The target is an ArsR family transcriptional regulator from Acidobacteriota, possibly a single domain of it.

Target sequence: MAHAALSLDRFLHAIADPTRRRILCALREKGGCSLDKETGLCASDIEQRVKLAQPTVSHHMRILEKAGVVEAKREGHWRWYRRNEKLIAEMMRGLKGQL

Starting antibody Fv, with the heavy chain (HC) and light chain (LC) each numbered sequentially: VH: EVQLVESGGGLVQPGGSLRLSCAASGLTDDYDYMSWVRQAPGKGLEWVSVFDDEGKIYNADSVKGRFTISRDNSKNTLYLQMNSLRAEDTAVYYCARINSAFASIVWGQGTTVTVSS VL: DIQMTQSPSSLSASVGDRVTITCRASQSIGRDLNWYQQKPGKAPKLLIYAASRLQSGVPSRFSGSGSGTDFTLTISSLQPEDFAIYYCQEDYLENGVPTFGPGTKVDIK

Predicted structure:
């Protein structure tokens, strides 16, 4: 129970920021990642879509990743991000249950 | 805006040793792969040693047991200790650092190692 | 270990020509292939990463394609500053260092 409440709080903190919500919307789109991926963007794609400097994008991605809202995958030397749709759905249901 | 400067190259006899240094300036906390890449005169590029984002070290077969990559984070410096040098180790040695998230790589200008009697 | 080959080893071309360089890996590497440009006396410059992604600041006349074992770098309209040596490089990391191909020299015709 304490861990579930902390997870919801961390999730709410992660999505409270308008910039992080813009990033999550951008991550719904195909970004030219792997030919086999349906969705996902590298940080360079995110930078272009949200038009923010690299340190700012890096800061927001760290918060989203730490909250589990996005997942990072490494292919070769490079990192790719995608939304954790299962966690987002669980957290939205949990939030609805508390309101 | 990260800049890398290599040093420590020079002329050495076969069987000798050298330590190369790669000093980084600028913000380096987003660069998570650190490497040495060499190029013999008139030849192609060869990765010789890699320090990955988890601190694991990989060496090319041609240098295993002879070369050791290391770093000193307090000085933002990467090292390559080269022992038991051979004529075929003669090359320009580049330091390279990779930012995996933003798909960028920064190179130094290289330092020349010549192994000759 | 992964062996990388490139074809051709050298070519001569004129400004405005379309240039195609191929790279082959000895095993499937998915899309874990990068393209570099190197001019004499200079460090290499990353052009293409992940087989087809254009690096920031690289002109759109450069493009990459392929997956698995066969990869292609294309320069749609060669410019004077494009005369250089081009290397493919795999970063399919399985407890080893990346491997460069042997290079393709692009010369003025």

All structures and outcomes here are computed, so each verdict reflects a model's rating of the interface and not an experiment.

## Step 1: HC 30 and 101, LC 31

The HC changes are D to S at position 30 and A to I at position 101, and the LC change is R to H at position 31. Predicted affinity is lower than for the parent, the starting design.

HC A101, in CDR-H3, makes a backbone hydrogen bond with target A43, whereas isoleucine only packs against it. HC position 30 loses a faint contact with target R62, and LC H31 gains one with target L35. The lost hydrogen bond may matter, but the three effects cannot be separated.

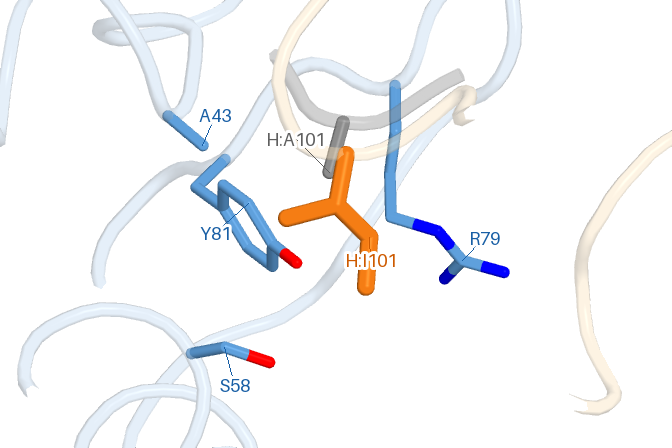
HC A to I at position 101 near target A43, S58 and Y81, with the old side chain gray, the new one orange and target residues blue. The close-ups each come from a single predicted structure, whose polar contacts are dashed; the text counts only contacts that most of the models share.

## Step 2: HC 102

Changing F to T at HC position 102 sends computed binding sharply down. The parent's phenylalanine, in CDR-H3, rests against A43, Q54 and V57 on the target's helices, while its backbone hydrogen-bonds to target S44. The threonine variant cannot be placed reliably on the target. A small, partly polar side chain probably covers too little of this patch.

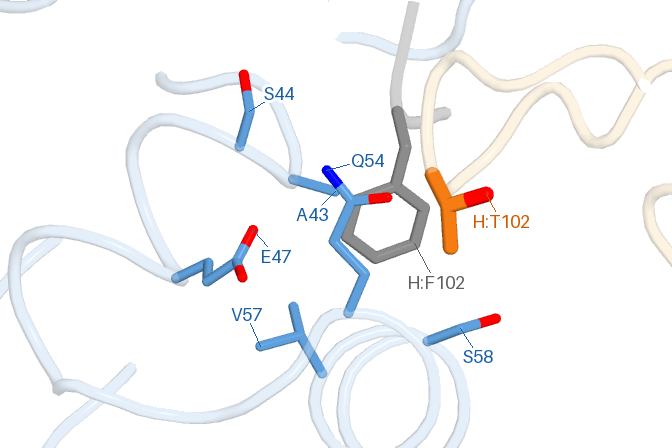
HC F to T at position 102, with target A43, S44, Q54 and V57.

## Step 3: HC 102

With F to L at HC position 102, the design is far inferior by the score. Leucine keeps the nonpolar character of phenylalanine, yet no dependable binding geometry emerges. Hydrophobicity alone seems insufficient, which points to the ring's size and flat shape.

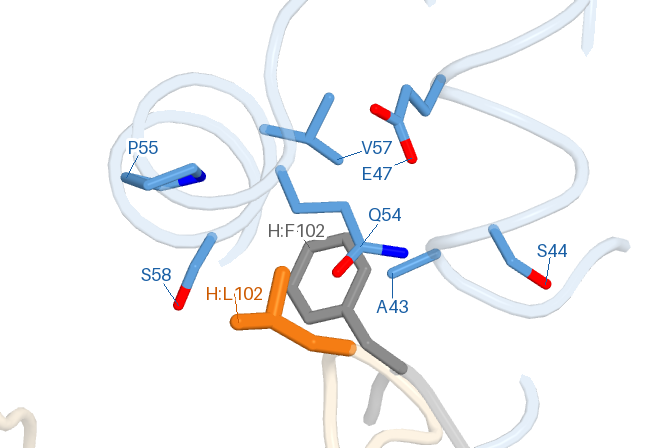
HC F to L at position 102, with target A43, Q54 and V57.

## Step 4: HC 102

The change is F to E at HC position 102, and predicted affinity is lower. The position of the antibody is again uncertain. Glutamate removes the ring and brings charge to a partly nonpolar patch, though nothing in the contacts explains why it costs less than leucine.

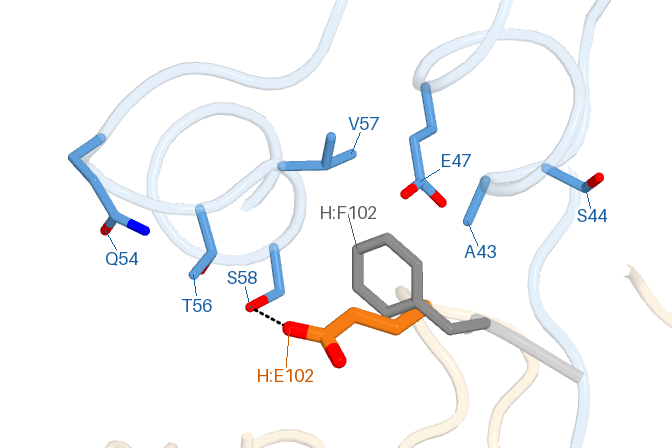
HC F to E at position 102, with target A43, E47, Q54 and V57.

## Step 5: HC 53, 100 and 104

This step combines D to S at position 53, S to E at position 100 and S to N at position 104, all in the HC. Computed binding goes down steeply.

In the parent, HC D53 in CDR-H2 forms a salt bridge with target R74. HC S100 hydrogen-bonds to target R74 and the H77 backbone, and pairs backbone to backbone with target R79. HC S104 only grazes target W78. The variant has no trustworthy pose, so crowding at position 100 and loss of the salt bridge both remain possible causes.

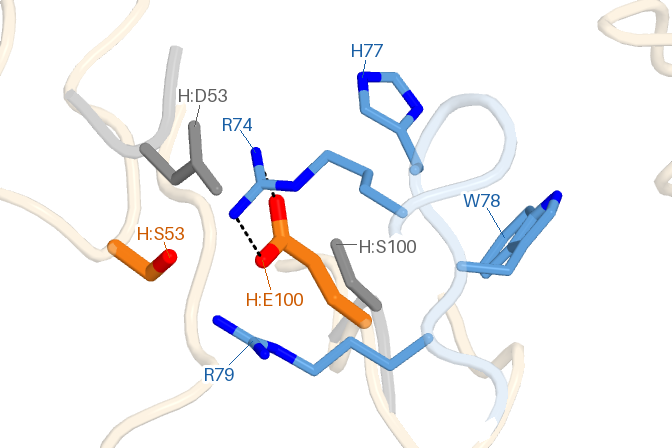
HC S to E at position 100 and D to S at position 53, with target R74, H77, W78 and R79.

## Step 6: HC 102, LC 31 and 93

F to D at HC position 102 comes with R to Y at LC position 31 and L to K at LC position 93. Predicted affinity is much lower.

The complex is too uncertain to read new contacts. Removing the HC ring is costly by itself, but the charge at LC position 93, where leucine lies against target H77, may add to the loss. LC R31 has no stable contact to give up.

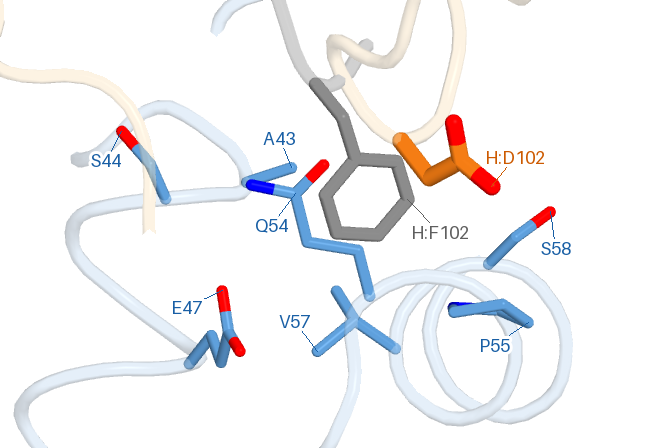
HC F to D at position 102, with target A43, E47, Q54 and V57.

## Step 7: HC 53

After D to N at HC position 53, the design is inferior by the score. The salt bridge with target R74 disappears, and asparagine merely brushes target R79. Because the two side chains are nearly the same shape, the missing negative charge is the likely cause in this parent.

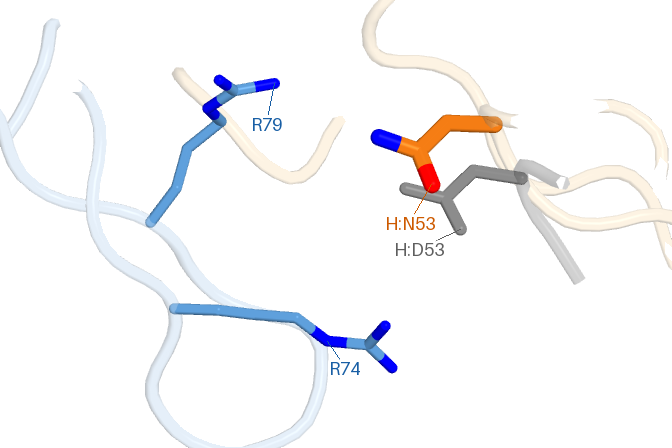
HC D to N at position 53, with target R74 and R79.

## Step 8: HC 33, 102 and 104

The HC receives Y to F at position 33, F to G at position 102 and S to G at position 104. Computed binding goes down.

HC Y33, which leans on target H77, loses its hydroxyl, and CDR-H3 loses its ring. Two glycines may also loosen that loop. With no reliable model of the complex, the cost cannot be divided among them.

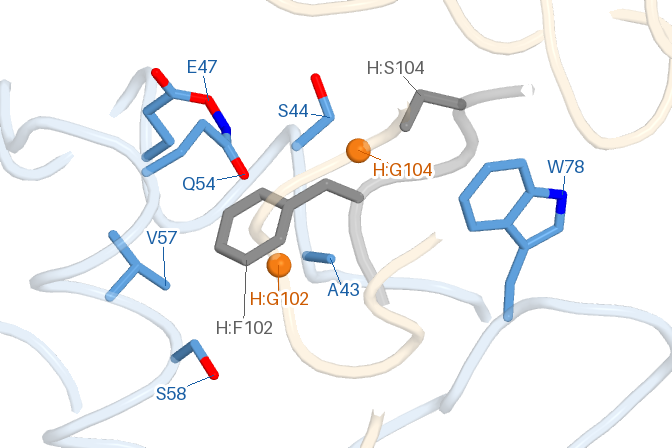
HC F to G at position 102 and S to G at position 104, with target A43, Q54, V57 and W78.

## Step 9: LC 34

N to L at LC position 34 leaves predicted affinity far lower. The parent's asparagine, in CDR-L1, both packs against target W78 and hydrogen-bonds to it. Leucine is similar in size but cannot supply that bond, and the antibody finds no convincing placement. This tryptophan appears to need a polar partner as well as nonpolar cover.

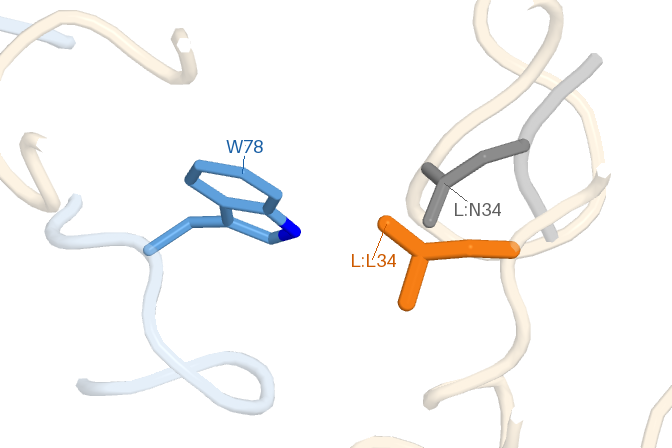
LC N to L at position 34, with target W78.

## Step 10: HC 100

The design with S to L at HC position 100 is markedly inferior by the score. Serine sits close enough to the target's strand for its backbone to pair with R79, while the leucine variant has no well-defined pose. A bulky side chain plausibly prevents that approach. None of the changes so far is kept.

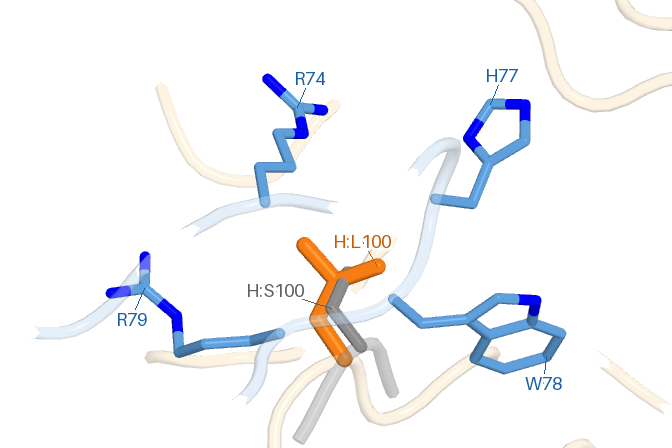
HC S to L at position 100, with target R74, H77, W78 and R79.

## Step 11: HC 101

With A to Q at HC position 101, computed binding goes up, and this design becomes the parent.

Alanine offers only its backbone bond to target A43. Glutamine packs against target A43 and S58 and hydrogen-bonds to target S58 and Y81. Its length and amide tip seem to suit these two hydroxyl groups, which the isoleucine of step 1 cannot bond with. Elsewhere, HC D30 gains a salt bridge with target R62, and LC P98 replaces LC L93 against target H77.

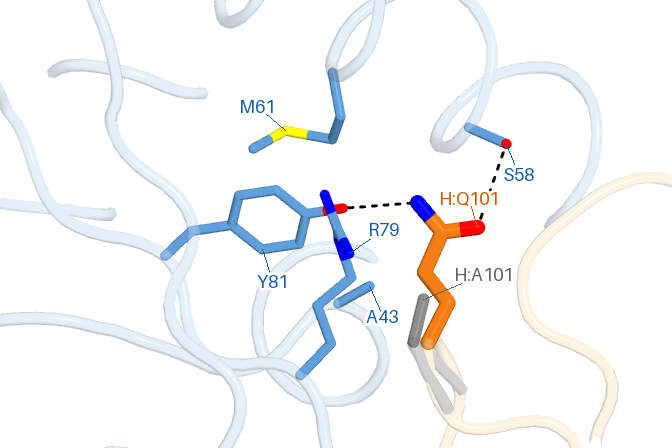
HC A to Q at position 101, with target A43, S58 and Y81.

## Step 12: LC 49

Y to N at LC position 49 gives higher predicted affinity and is carried forward. Both side chains at this framework position pack against target W78, so the local contacts do not explain the gain. The smaller residue may let the surfaces settle together, since LC A50 now reaches target W80 and LC L93 meets target G76.

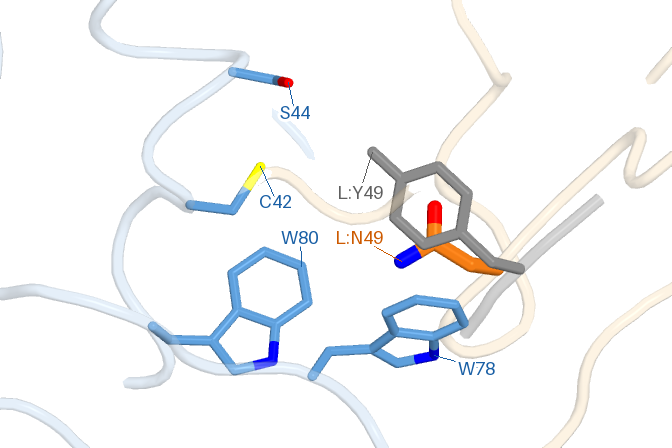
LC Y to N at position 49, with target W78 and W80.

## Step 13: LC 53

Changing R to V at LC position 53 leaves the design about level by the score, so the parent stays.

The arginine, in CDR-L2, packs against target C33 and W80 and forms a salt bridge with target D45. Valine touches only target S34. CDR-H3 also loses several hydrogen bonds, while LC R31 gains a salt bridge with target D36. These shifts may offset one another, and the D45 bridge appears dispensable.

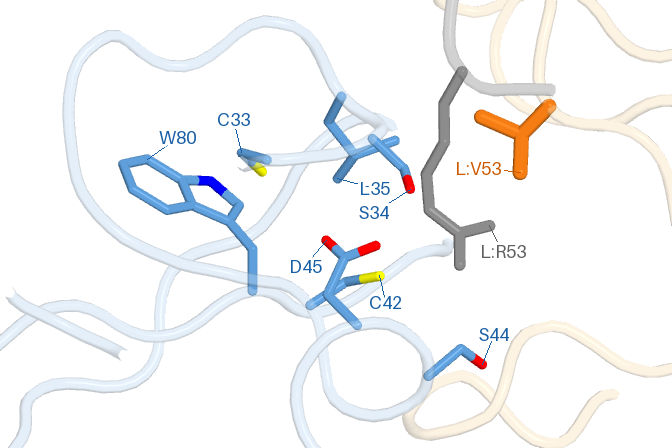
LC R to V at position 53, with target C33, S34, D45 and W80.

## Step 14: HC 53, LC 32 and 52

D to Y at HC position 53 is paired with two LC changes, D to N at position 32 and S to G at position 52. Predicted affinity is essentially unchanged, and the parent is retained.

Tyrosine gives up the salt bridge with target R74. LC N32 keeps the hydrogen bond to the target G76 backbone while removing a negative charge near target E75, and HC Y31 gains a hydrogen bond to target R79. LC position 52 has no lasting contact either way. Relief of repulsion may balance the lost bridge, though no variant tests this alone.

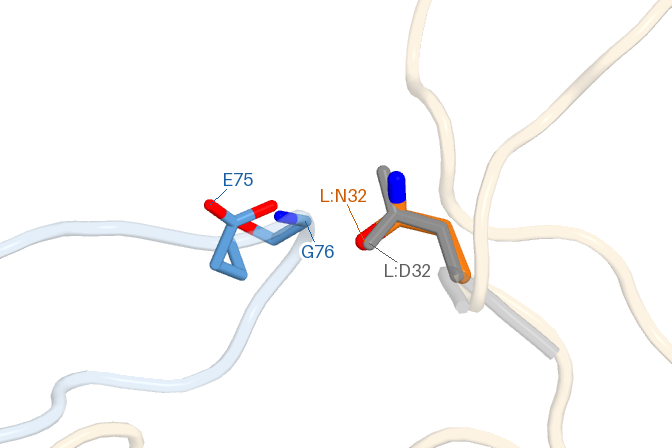
LC D to N at position 32, with target E75 and G76.

## Step 15: HC 103

A to P at HC position 103 is superior by the score and makes the new parent. Proline packs against target C42 and W78 just as alanine does, and the backbone bond from HC F102 to target S44 is lost. The contacts therefore offer no clear reason. Proline may hold CDR-H3 in a favorable shape.

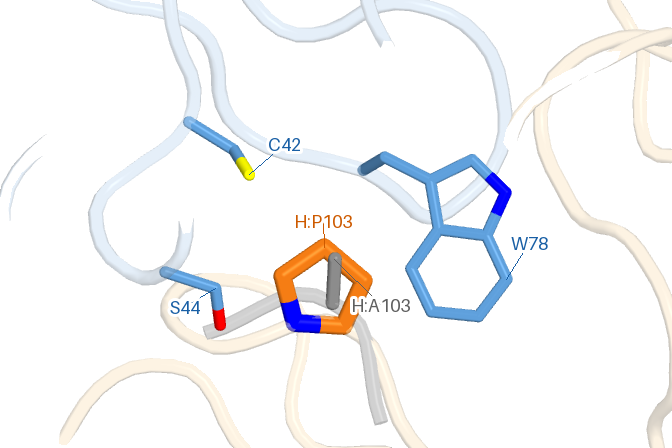
HC A to P at position 103, with target C42, S44 and W78.

## Step 16: HC 101

On changing Q to A at HC position 101, computed binding goes down, and glutamine stays. Alanine keeps the backbone bond to target A43 but loses the hydrogen bonds to target S58 and Y81. New salt bridges, from HC D29 to target R62 and LC R31 to target D36, do not make up the difference. The reversal supports the reading of step 11.

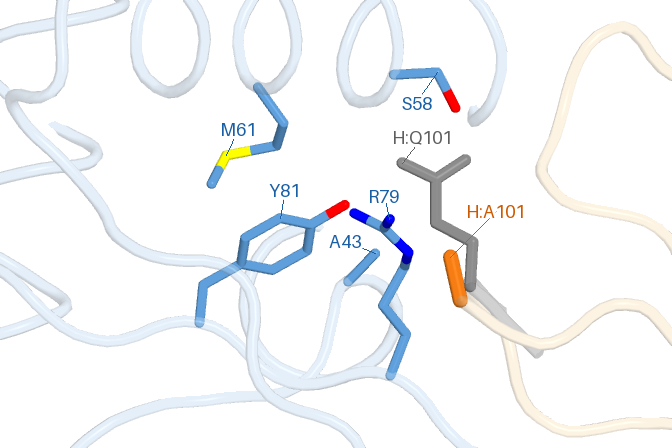
HC Q to A at position 101, with target A43, S58 and Y81.

## Step 17: HC 54 and 100, LC 97

The changes are E to D at HC position 54, S to A at HC position 100 and V to I at LC position 97. Predicted affinity is higher, and all three are kept.

HC D54 forms a salt bridge with target R74, where glutamate has no steady contact. HC A100 preserves the backbone pairing with target R79, suggesting that small size matters more there than a hydroxyl. Neither LC residue at position 97 engages the target. LC R31 also gains a salt bridge with target D36, and no single change can be credited.

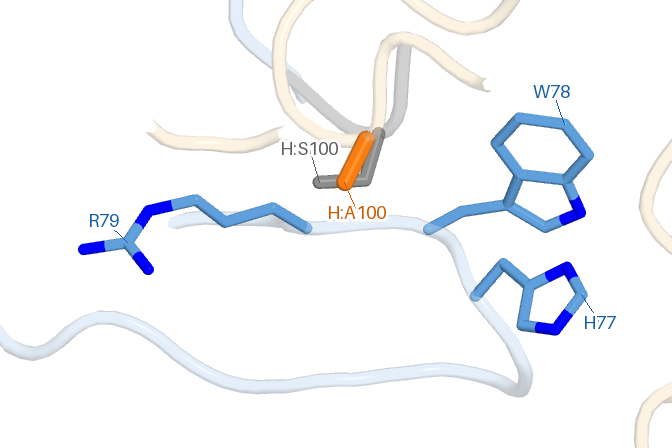
HC S to A at position 100, with target H77, W78 and R79.

## What the predictions favor

The step 17 design is the best overall, with a confidently modelled interface and predicted affinity far higher than at the start.

Final sequence: VH: EVQLVESGGGLVQPGGSLRLSCAASGLTDDYDYMSWVRQAPGKGLEWVSVFDDDGKIYNADSVKGRFTISRDNSKNTLYLQMNSLRAEDTAVYYCARINAQFPSIVWGQGTTVTVSS VL: DIQMTQSPSSLSASVGDRVTITCRASQSIGRDLNWYQQKPGKAPKLLINAASRLQSGVPSRFSGSGSGTDFTLTISSLQPEDFAIYYCQEDYLENGIPTFGPGTKVDIK

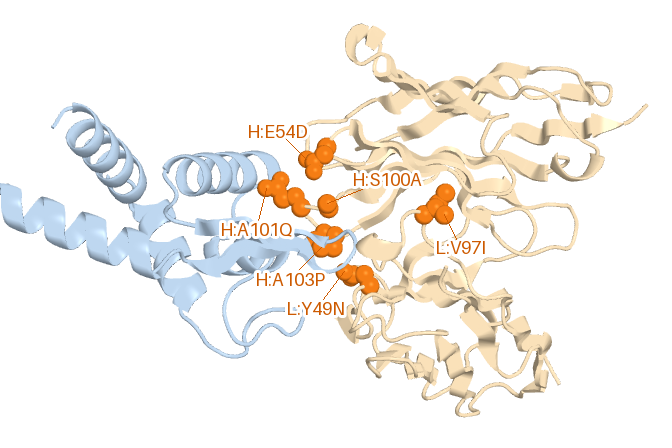
The final complex, with the target pale blue, the binder pale orange and side chains that differ from the start as orange spheres.

On the target's helices, the predictions favor phenylalanine at HC position 102 against A43, Q54 and V57, and glutamine at HC position 101 to reach target S58 and Y81. Beside them, they favor a small residue at HC position 100, whose backbone pairs with target R79, and proline at HC position 103.

Target W78 is best served by mixed chemistry: packing from HC I98, HC P103, LC L46 and LC N49, with hydrogen bonds from LC N34 and D91. Acidic residues at HC positions 53 and 54 suit target R74, although losing the charge at 53 is tolerated in one combination.

The changes to avoid are replacing the ring at HC position 102, adding bulk at HC position 100, trimming HC Q101 to alanine and putting a nonpolar residue in place of LC N34.